# Mutating a helical minibinder against Gll3982

The surface this binder covers on Gll3982, a protein from Gloeobacter violaceus, has two parts. One is the N-terminal helix, which mixes hydrophobic and charged side chains. The other is a neighboring set of loops offering a phenylalanine, acidic residues and exposed backbone. The 91-residue minibinder lays its second and third helices across both.

Target sequence: MSMQTVIGMLREEVSAKLATHPPTAELIVQDPKLLFGKPTVFGTRLSVELLLEGLAGGRTPEQLMRSYPTLYPEGLEAAIAFAEGLPAMHPLAGLLAQYRALCR

Starting binder: MSREERDRRRLRRMLRELRRILRELQRAIREGASNEELLEIGKRWVNVSLDTVFHVKSEGVDIEKNRGVRTSLTVQYDMLINAMVAAAEAQ

All structures and outcomes here are model predictions, with no experimental testing behind them. Each variant is built from, and compared with, the best design so far, which I call the template. Mutations are always in the binder.

## Lysine 57 to phenylalanine and methionine 84 to aspartate

Lys57, in a loop, touches target Glu26, while Met84 on helix 3 meets target Met3 and Leu10. Predicted binding is far weaker, and the model cannot place the binder reliably. A charge among hydrophobic residues is a plausible cause, but so is losing the lysine beside an acid.

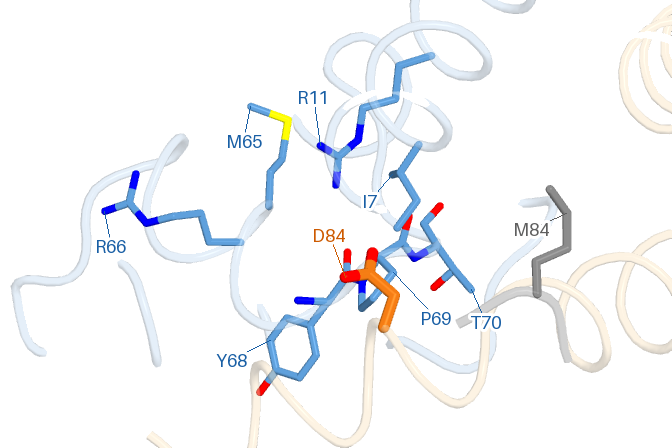
Methionine 84 to aspartate, overlaid on the template's pose near target Ile7, Arg11 and Pro69, with the old side chain gray, the new one orange and target residues blue. Here and below, any dashes link polar atoms that lie close in one sampled model; the text follows the consensus of the predictions, so the two can differ.

## Leucine 39 to isoleucine

Leu39 on helix 2 nestles among target Met1, Val6, Met9 and Leu10. The variant underperforms badly in silico, with no dependable binding mode. Isoleucine is just as large but branches nearer the backbone, so shape probably matters here.

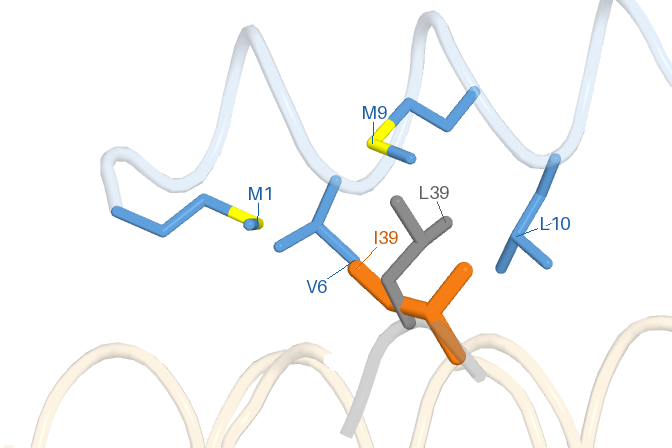
Leucine 39 to isoleucine, with target Met1, Val6, Met9 and Leu10.

## Asparagine 35 to leucine and asparagine 47 to lysine

On helix 2, Asn35 hydrogen-bonds to the target's Met1 backbone and touches its Val6, and Asn47 hydrogen-bonds to target Glu13. By the model, this variant is much less likely to bind. No trustworthy complex emerges, and with both hydrogen-bonding residues replaced at once, neither can be singled out.

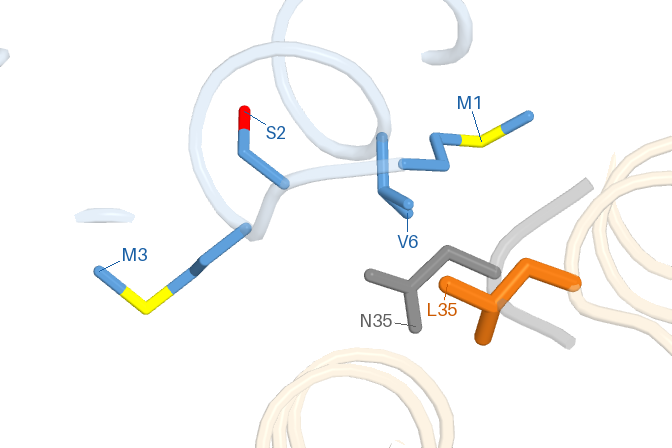
Asparagine 35 to leucine, beside target Met1, Ser2, Met3 and Val6.

## Leucine 73 to tryptophan

Leu73 on helix 3 rests against target Phe42. The variant is inferior by the score. Tryptophan still reaches Phe42, but binder Thr71 loses its packing against target Asp31, suggesting that the larger ring disturbs the nearby fit.

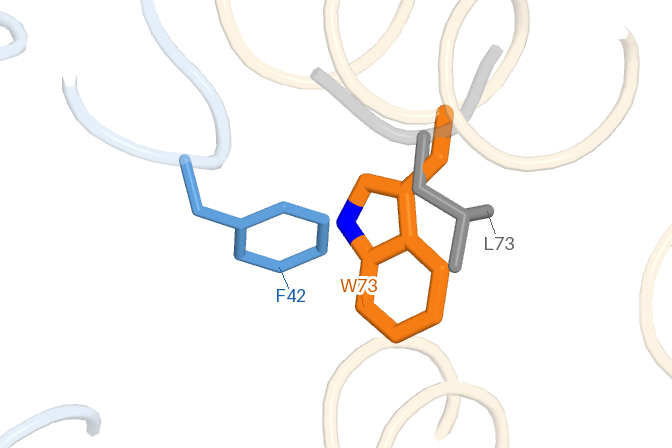
Leucine 73 to tryptophan, next to target Phe42.

## Phenylalanine 54 to glutamine

Phe54 on helix 2 spans target Lys17, Leu18 and His21. With glutamine, predicted binding is much weaker. Only the His21 contact survives, probably because a flexible polar side chain cannot cover the end of the target helix as the ring does.

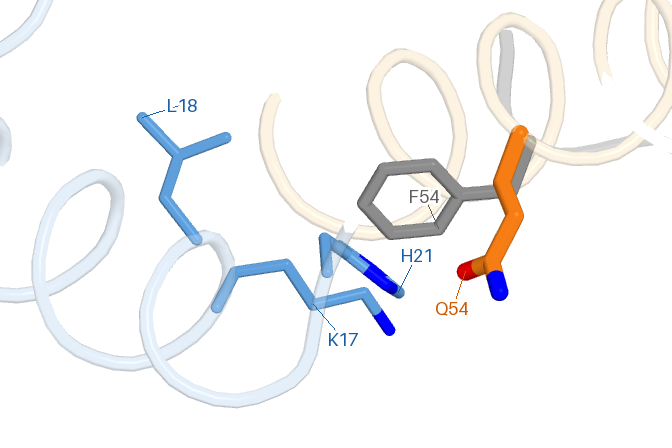
Phenylalanine 54 to glutamine, with target Lys17, Leu18 and His21.

## Asparagine 35 to lysine

Here Asn35, with its bond to the target's Met1 backbone and contact with Val6, changes alone. The variant is far inferior by the score. Lysine touches target Met3 instead, and contacts shift elsewhere, with binder Tyr77 leaving target Thr70. A long, positive side chain may sit poorly beside the target's amino terminus.

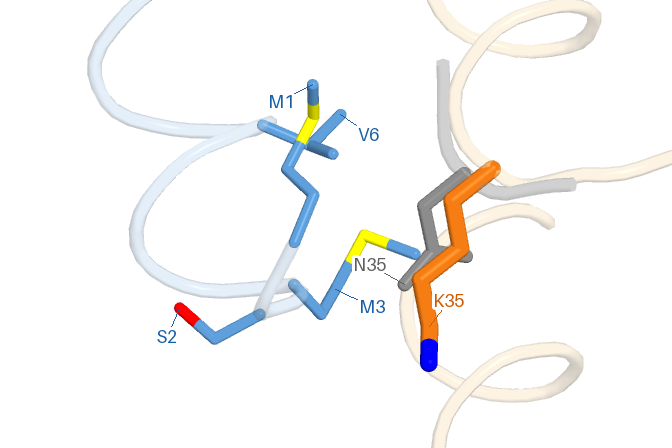
Asparagine 35 to lysine, near target Met1, Met3 and Val6.

## Valine 46 to isoleucine and threonine 74 to serine

Val46 on helix 2 touches target Val14. Thr74 on helix 3 contacts target Leu34, Gly43 and Thr44 and hydrogen-bonds to the Gly43 backbone. This pair outperforms the template in silico, and both mutations are carried forward.

Ile46 reaches target Leu10 as well as Val14. Ser74 keeps the backbone bond and now lies against target Phe42, although binder Asp78 loses its salt bridge to target Arg45. Fuller hydrophobic packing, an easier fit against the loop, or both could account for the gain.

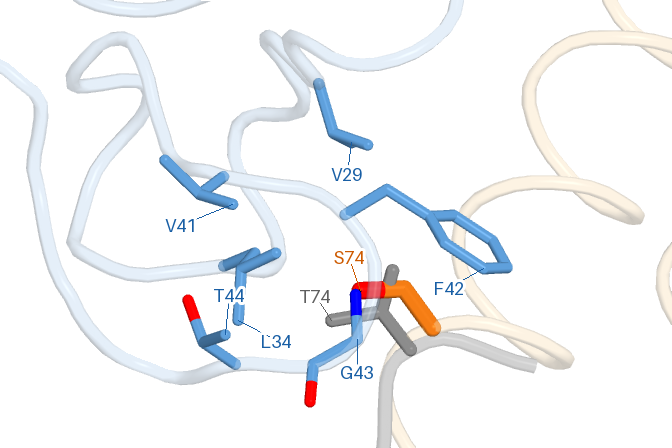
Threonine 74 to serine, with target Leu34, Phe42, Gly43 and Thr44.

## Glutamate 36 to methionine

Glu36, early in helix 2, lies against target Met1. Predicted binding weakens with the mutation. Methionine touches the same residue, so the contacts do not explain the decline.

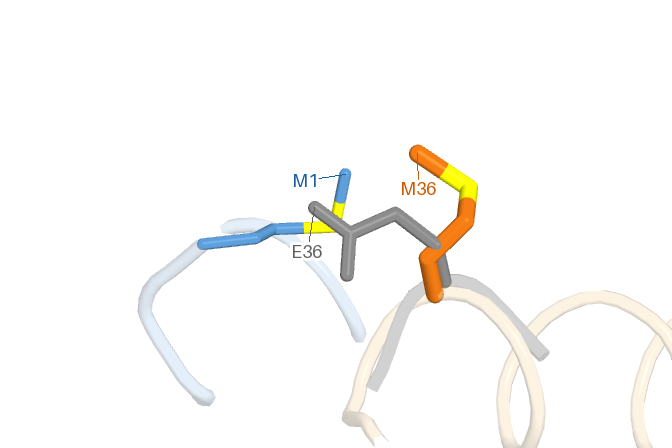
Glutamate 36 to methionine, beside target Met1.

## Tyrosine 77 to serine and methionine 84 to phenylalanine

On the template's helix 3, Tyr77 contacts target Val14 and Gly43, and Met84 contacts target Leu10. The model rates the variant far less likely to bind. Ser77 retains only Gly43, while Phe84 adds target Met3 and Val6. Removing the ring at 77 may leave a hollow, though crowding at 84 could also contribute.

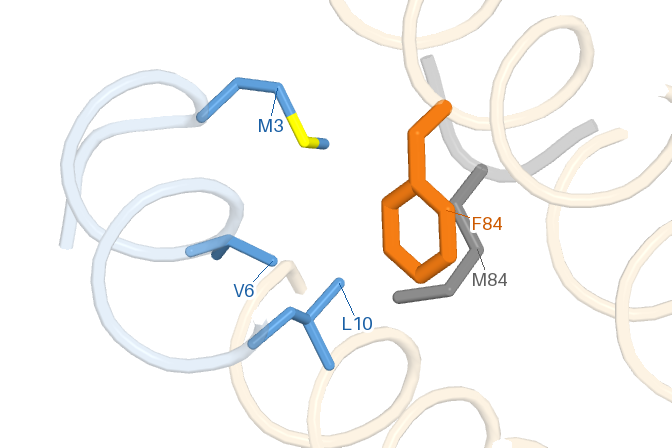
Methionine 84 to phenylalanine, with target Met3, Val6 and Leu10.

## Leucine 73 to methionine

Leu73, the neighbor of target Phe42, becomes unbranched and more flexible. This underperforms in silico. The Phe42 contact persists, but binder Phe54 loses target Leu18, and binder Arg70 loses its bond to the target's Ile28 backbone. Leucine's compact shape may help seat the surrounding interface.

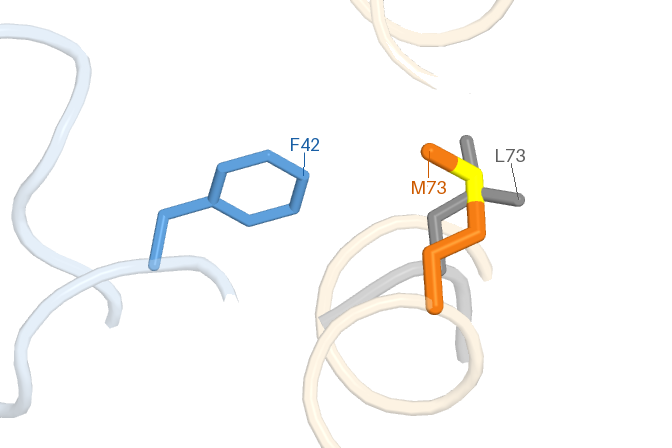
Leucine 73 to methionine, next to target Phe42.

## Isoleucine 81 to glutamate

Ile81 on helix 3 sits against target Pro69 and Thr70. Computed binding is far weaker, and the binder finds no convincing placement. The likely problem is the cost of stripping water from a carboxylate where a hydrophobic side chain fits.

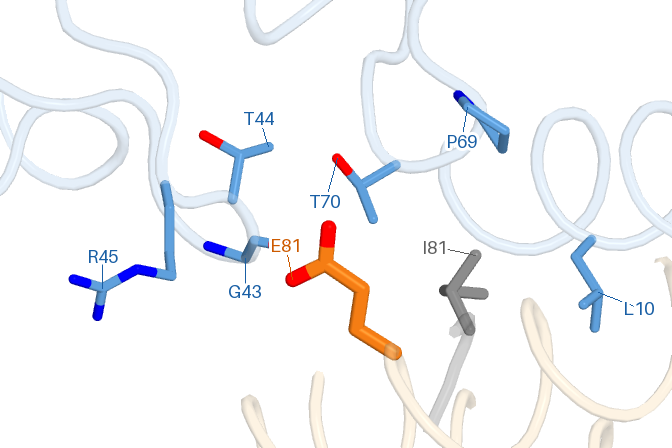
Isoleucine 81 to glutamate, overlaid on the template's pose near target Leu10, Arg45, Pro69 and Thr70.

## Leucine 39 to phenylalanine and serine 74 to threonine

Leu39 contacts target Met1, Val6, Met9 and Leu10, while Ser74 touches target Phe42 and bonds to the Gly43 backbone. By the score, the combination is inferior.

Phe39 trades target Met1 for Glu13, binder Asn47 loses its hydrogen bond to that glutamate, and binder Phe54 leaves target Leu18. Thr74 keeps the backbone bond and touches more of the loops. The new ring may intrude on its neighbors, but restoring threonine could also carry a cost.

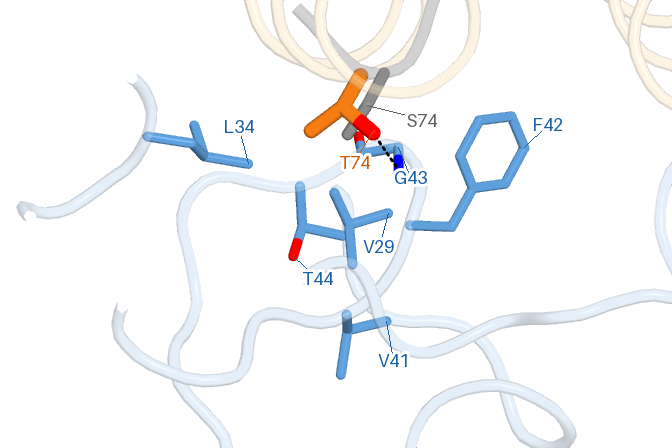
Serine 74 to threonine, with target Leu34, Phe42, Gly43 and Thr44.

## Isoleucine 46 to phenylalanine

Ile46 bridges target Leu10 and Val14. The variant underperforms by a wide margin in silico. Phenylalanine keeps Val14 but meets target Glu13 in place of Leu10, and binder Asn35 loses target Val6. The space seems to suit a smaller aliphatic side chain.

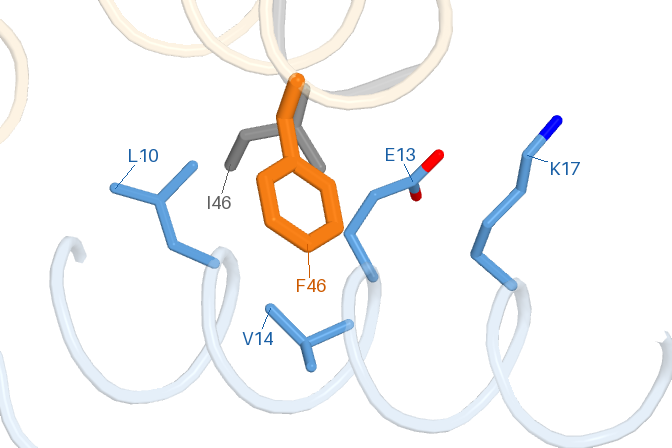
Isoleucine 46 to phenylalanine, with target Leu10, Glu13 and Val14.

## Asparagine 35 to leucine and leucine 50 to isoleucine

Asn35 engages the target's Met1 backbone and Val6, and Leu50 on helix 2 touches target Val14 and Lys17. Predicted binding is essentially unchanged, so the template stays.

Leu35 touches Met1 without the hydrogen bond, Ile50 adds target Leu18, and binder Asp51 gains a hydrogen bond to target His21. Gains and losses may cancel. The bond at 35 looks dispensable here, which casts suspicion on Lys47 in the earlier pair, although the template has since changed.

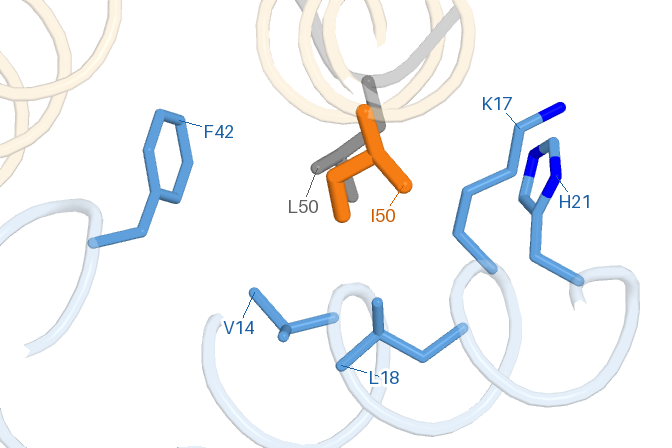
Leucine 50 to isoleucine, with target Val14, Lys17 and Leu18.

## Arginine 70 to histidine

Arg70 on helix 3 hydrogen-bonds to the backbone of target Glu26 and Ile28. Histidine makes the design less likely to bind, by the model. It touches target Val29 and Phe42 but forms neither bond, probably for lack of arginine's reach.

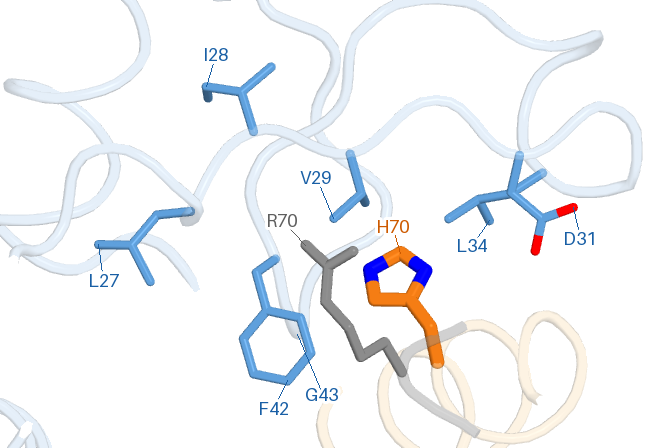
Arginine 70 to histidine, near target Ile28, Val29 and Phe42.

## Arginine 70 to tryptophan

The same arginine, bonded to the target backbone at Glu26 and Ile28, now becomes a large aromatic. Predicted binding is weaker. Tryptophan also settles against target Val29 and Phe42 without those bonds, suggesting that ring packing cannot replace the guanidinium group's polar interactions.

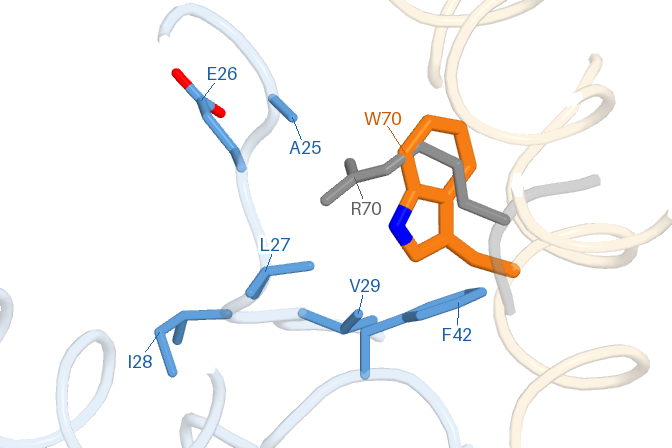
Arginine 70 to tryptophan, near target Glu26, Ile28, Val29 and Phe42.

## Leucine 50 to isoleucine and lysine 57 to arginine

Leu50 contacts target Val14 and Lys17, and Lys57 contacts target Glu26. The variant is about level with the template in silico and is not kept. Ile50 again adds target Leu18, Arg57 forms a salt bridge with Glu26, and binder Asp51 bonds to target His21. These extra contacts bring no clear benefit, perhaps because water competes for the polar ones.

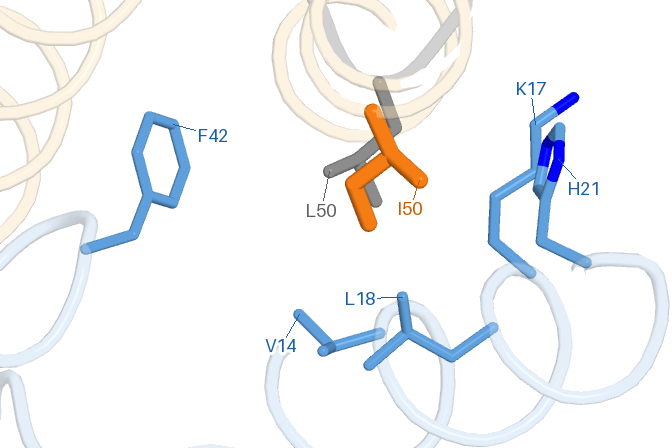
Leucine 50 to isoleucine, among target Val14, Lys17, Leu18 and His21.

## Tyrosine 77 to phenylalanine

Tyr77, lying between target Val14 and Gly43, gives up only its hydroxyl. Predicted binding is stronger, and this variant becomes the template.

Phe77 keeps both contacts and adds target Phe42. Binder Phe54, Ile81 and Ala88 gain target Ala25, Leu10 and Val6, respectively, while binder Asn35 and Leu39 lose Val6 and Ile46 loses Leu10. A wholly nonpolar ring probably suits this hydrophobic junction and lets the helices resettle.

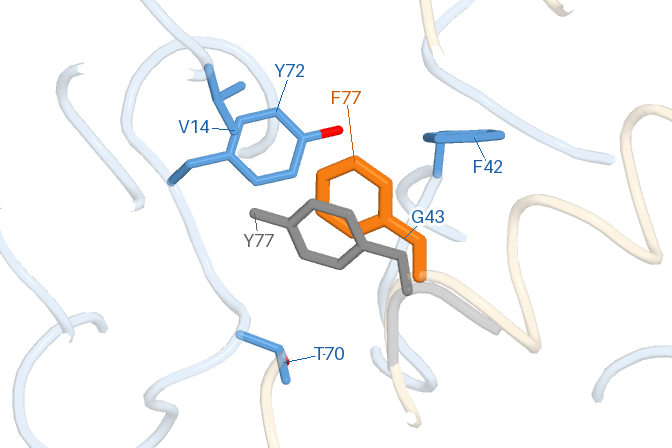
Tyrosine 77 to phenylalanine, with target Val14, Phe42 and Gly43.

## Arginine 10 to phenylalanine

Arg10 sits on the binder's first helix and has no persistent contact with the target. The variant is far inferior by the score. Phe10 makes no lasting contact either, yet binder Ser74 and Phe77 both lose target Phe42, while helix 2 gains contacts near the target's amino terminus. An indirect effect on the helical bundle is possible, but no local contact explains it.

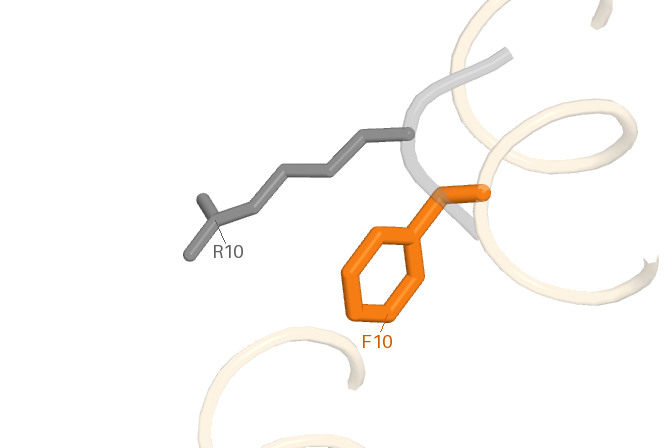
Arginine 10 to phenylalanine, with no target residue near enough to draw.

## The resulting design

The best design combines valine 46 to isoleucine, threonine 74 to serine and tyrosine 77 to phenylalanine. It far outperforms the starting binder in silico, and its interface is modelled with confidence.

Final binder: MSREERDRRRLRRMLRELRRILRELQRAIREGASNEELLEIGKRWINVSLDTVFHVKSEGVDIEKNRGVRTSLSVQFDMLINAMVAAAEAQ

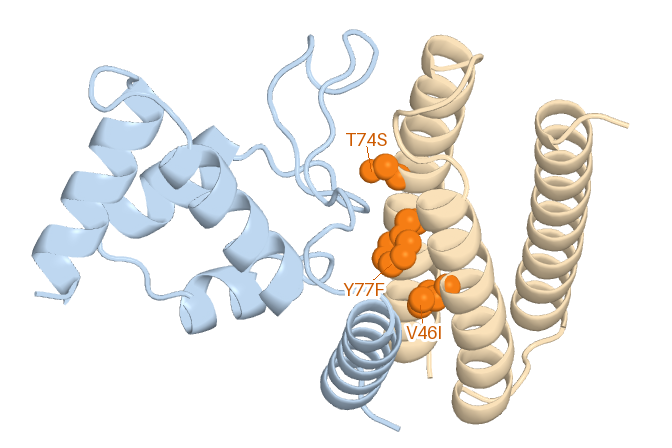
The whole final complex, with the target pale blue, the binder pale orange and side chains that differ from the start as orange spheres.

## What this target wants from a binder

The predictions favor closely fitted hydrophobic side chains across target Leu10, Val14, Leu18 and Phe42. On the binder, that means leucine at 39 and 73, phenylalanine at 54 and 77, and isoleucine at 81. Isoleucine at 46 and serine at 74 are favored as a pair. Methionine stays at 84, though its replacements come only alongside other mutations.

Around this core, the model prefers arginine at 70, reaching the target's Glu26 loop. The best design also keeps hydrogen bonds from binder Ser74 to the target's Gly43 backbone and from binder Asn47 to target Glu13. Positions 50 and 57 appear to tolerate conservative changes.

The predictions argue against a negative charge at 81, lysine at 35, bulky rings at 46 or 73, and polar replacements for the interface aromatics. Even a leucine isomer or a mutation away from the interface can be costly in the model, and additional contacts alone do not ensure stronger predicted binding.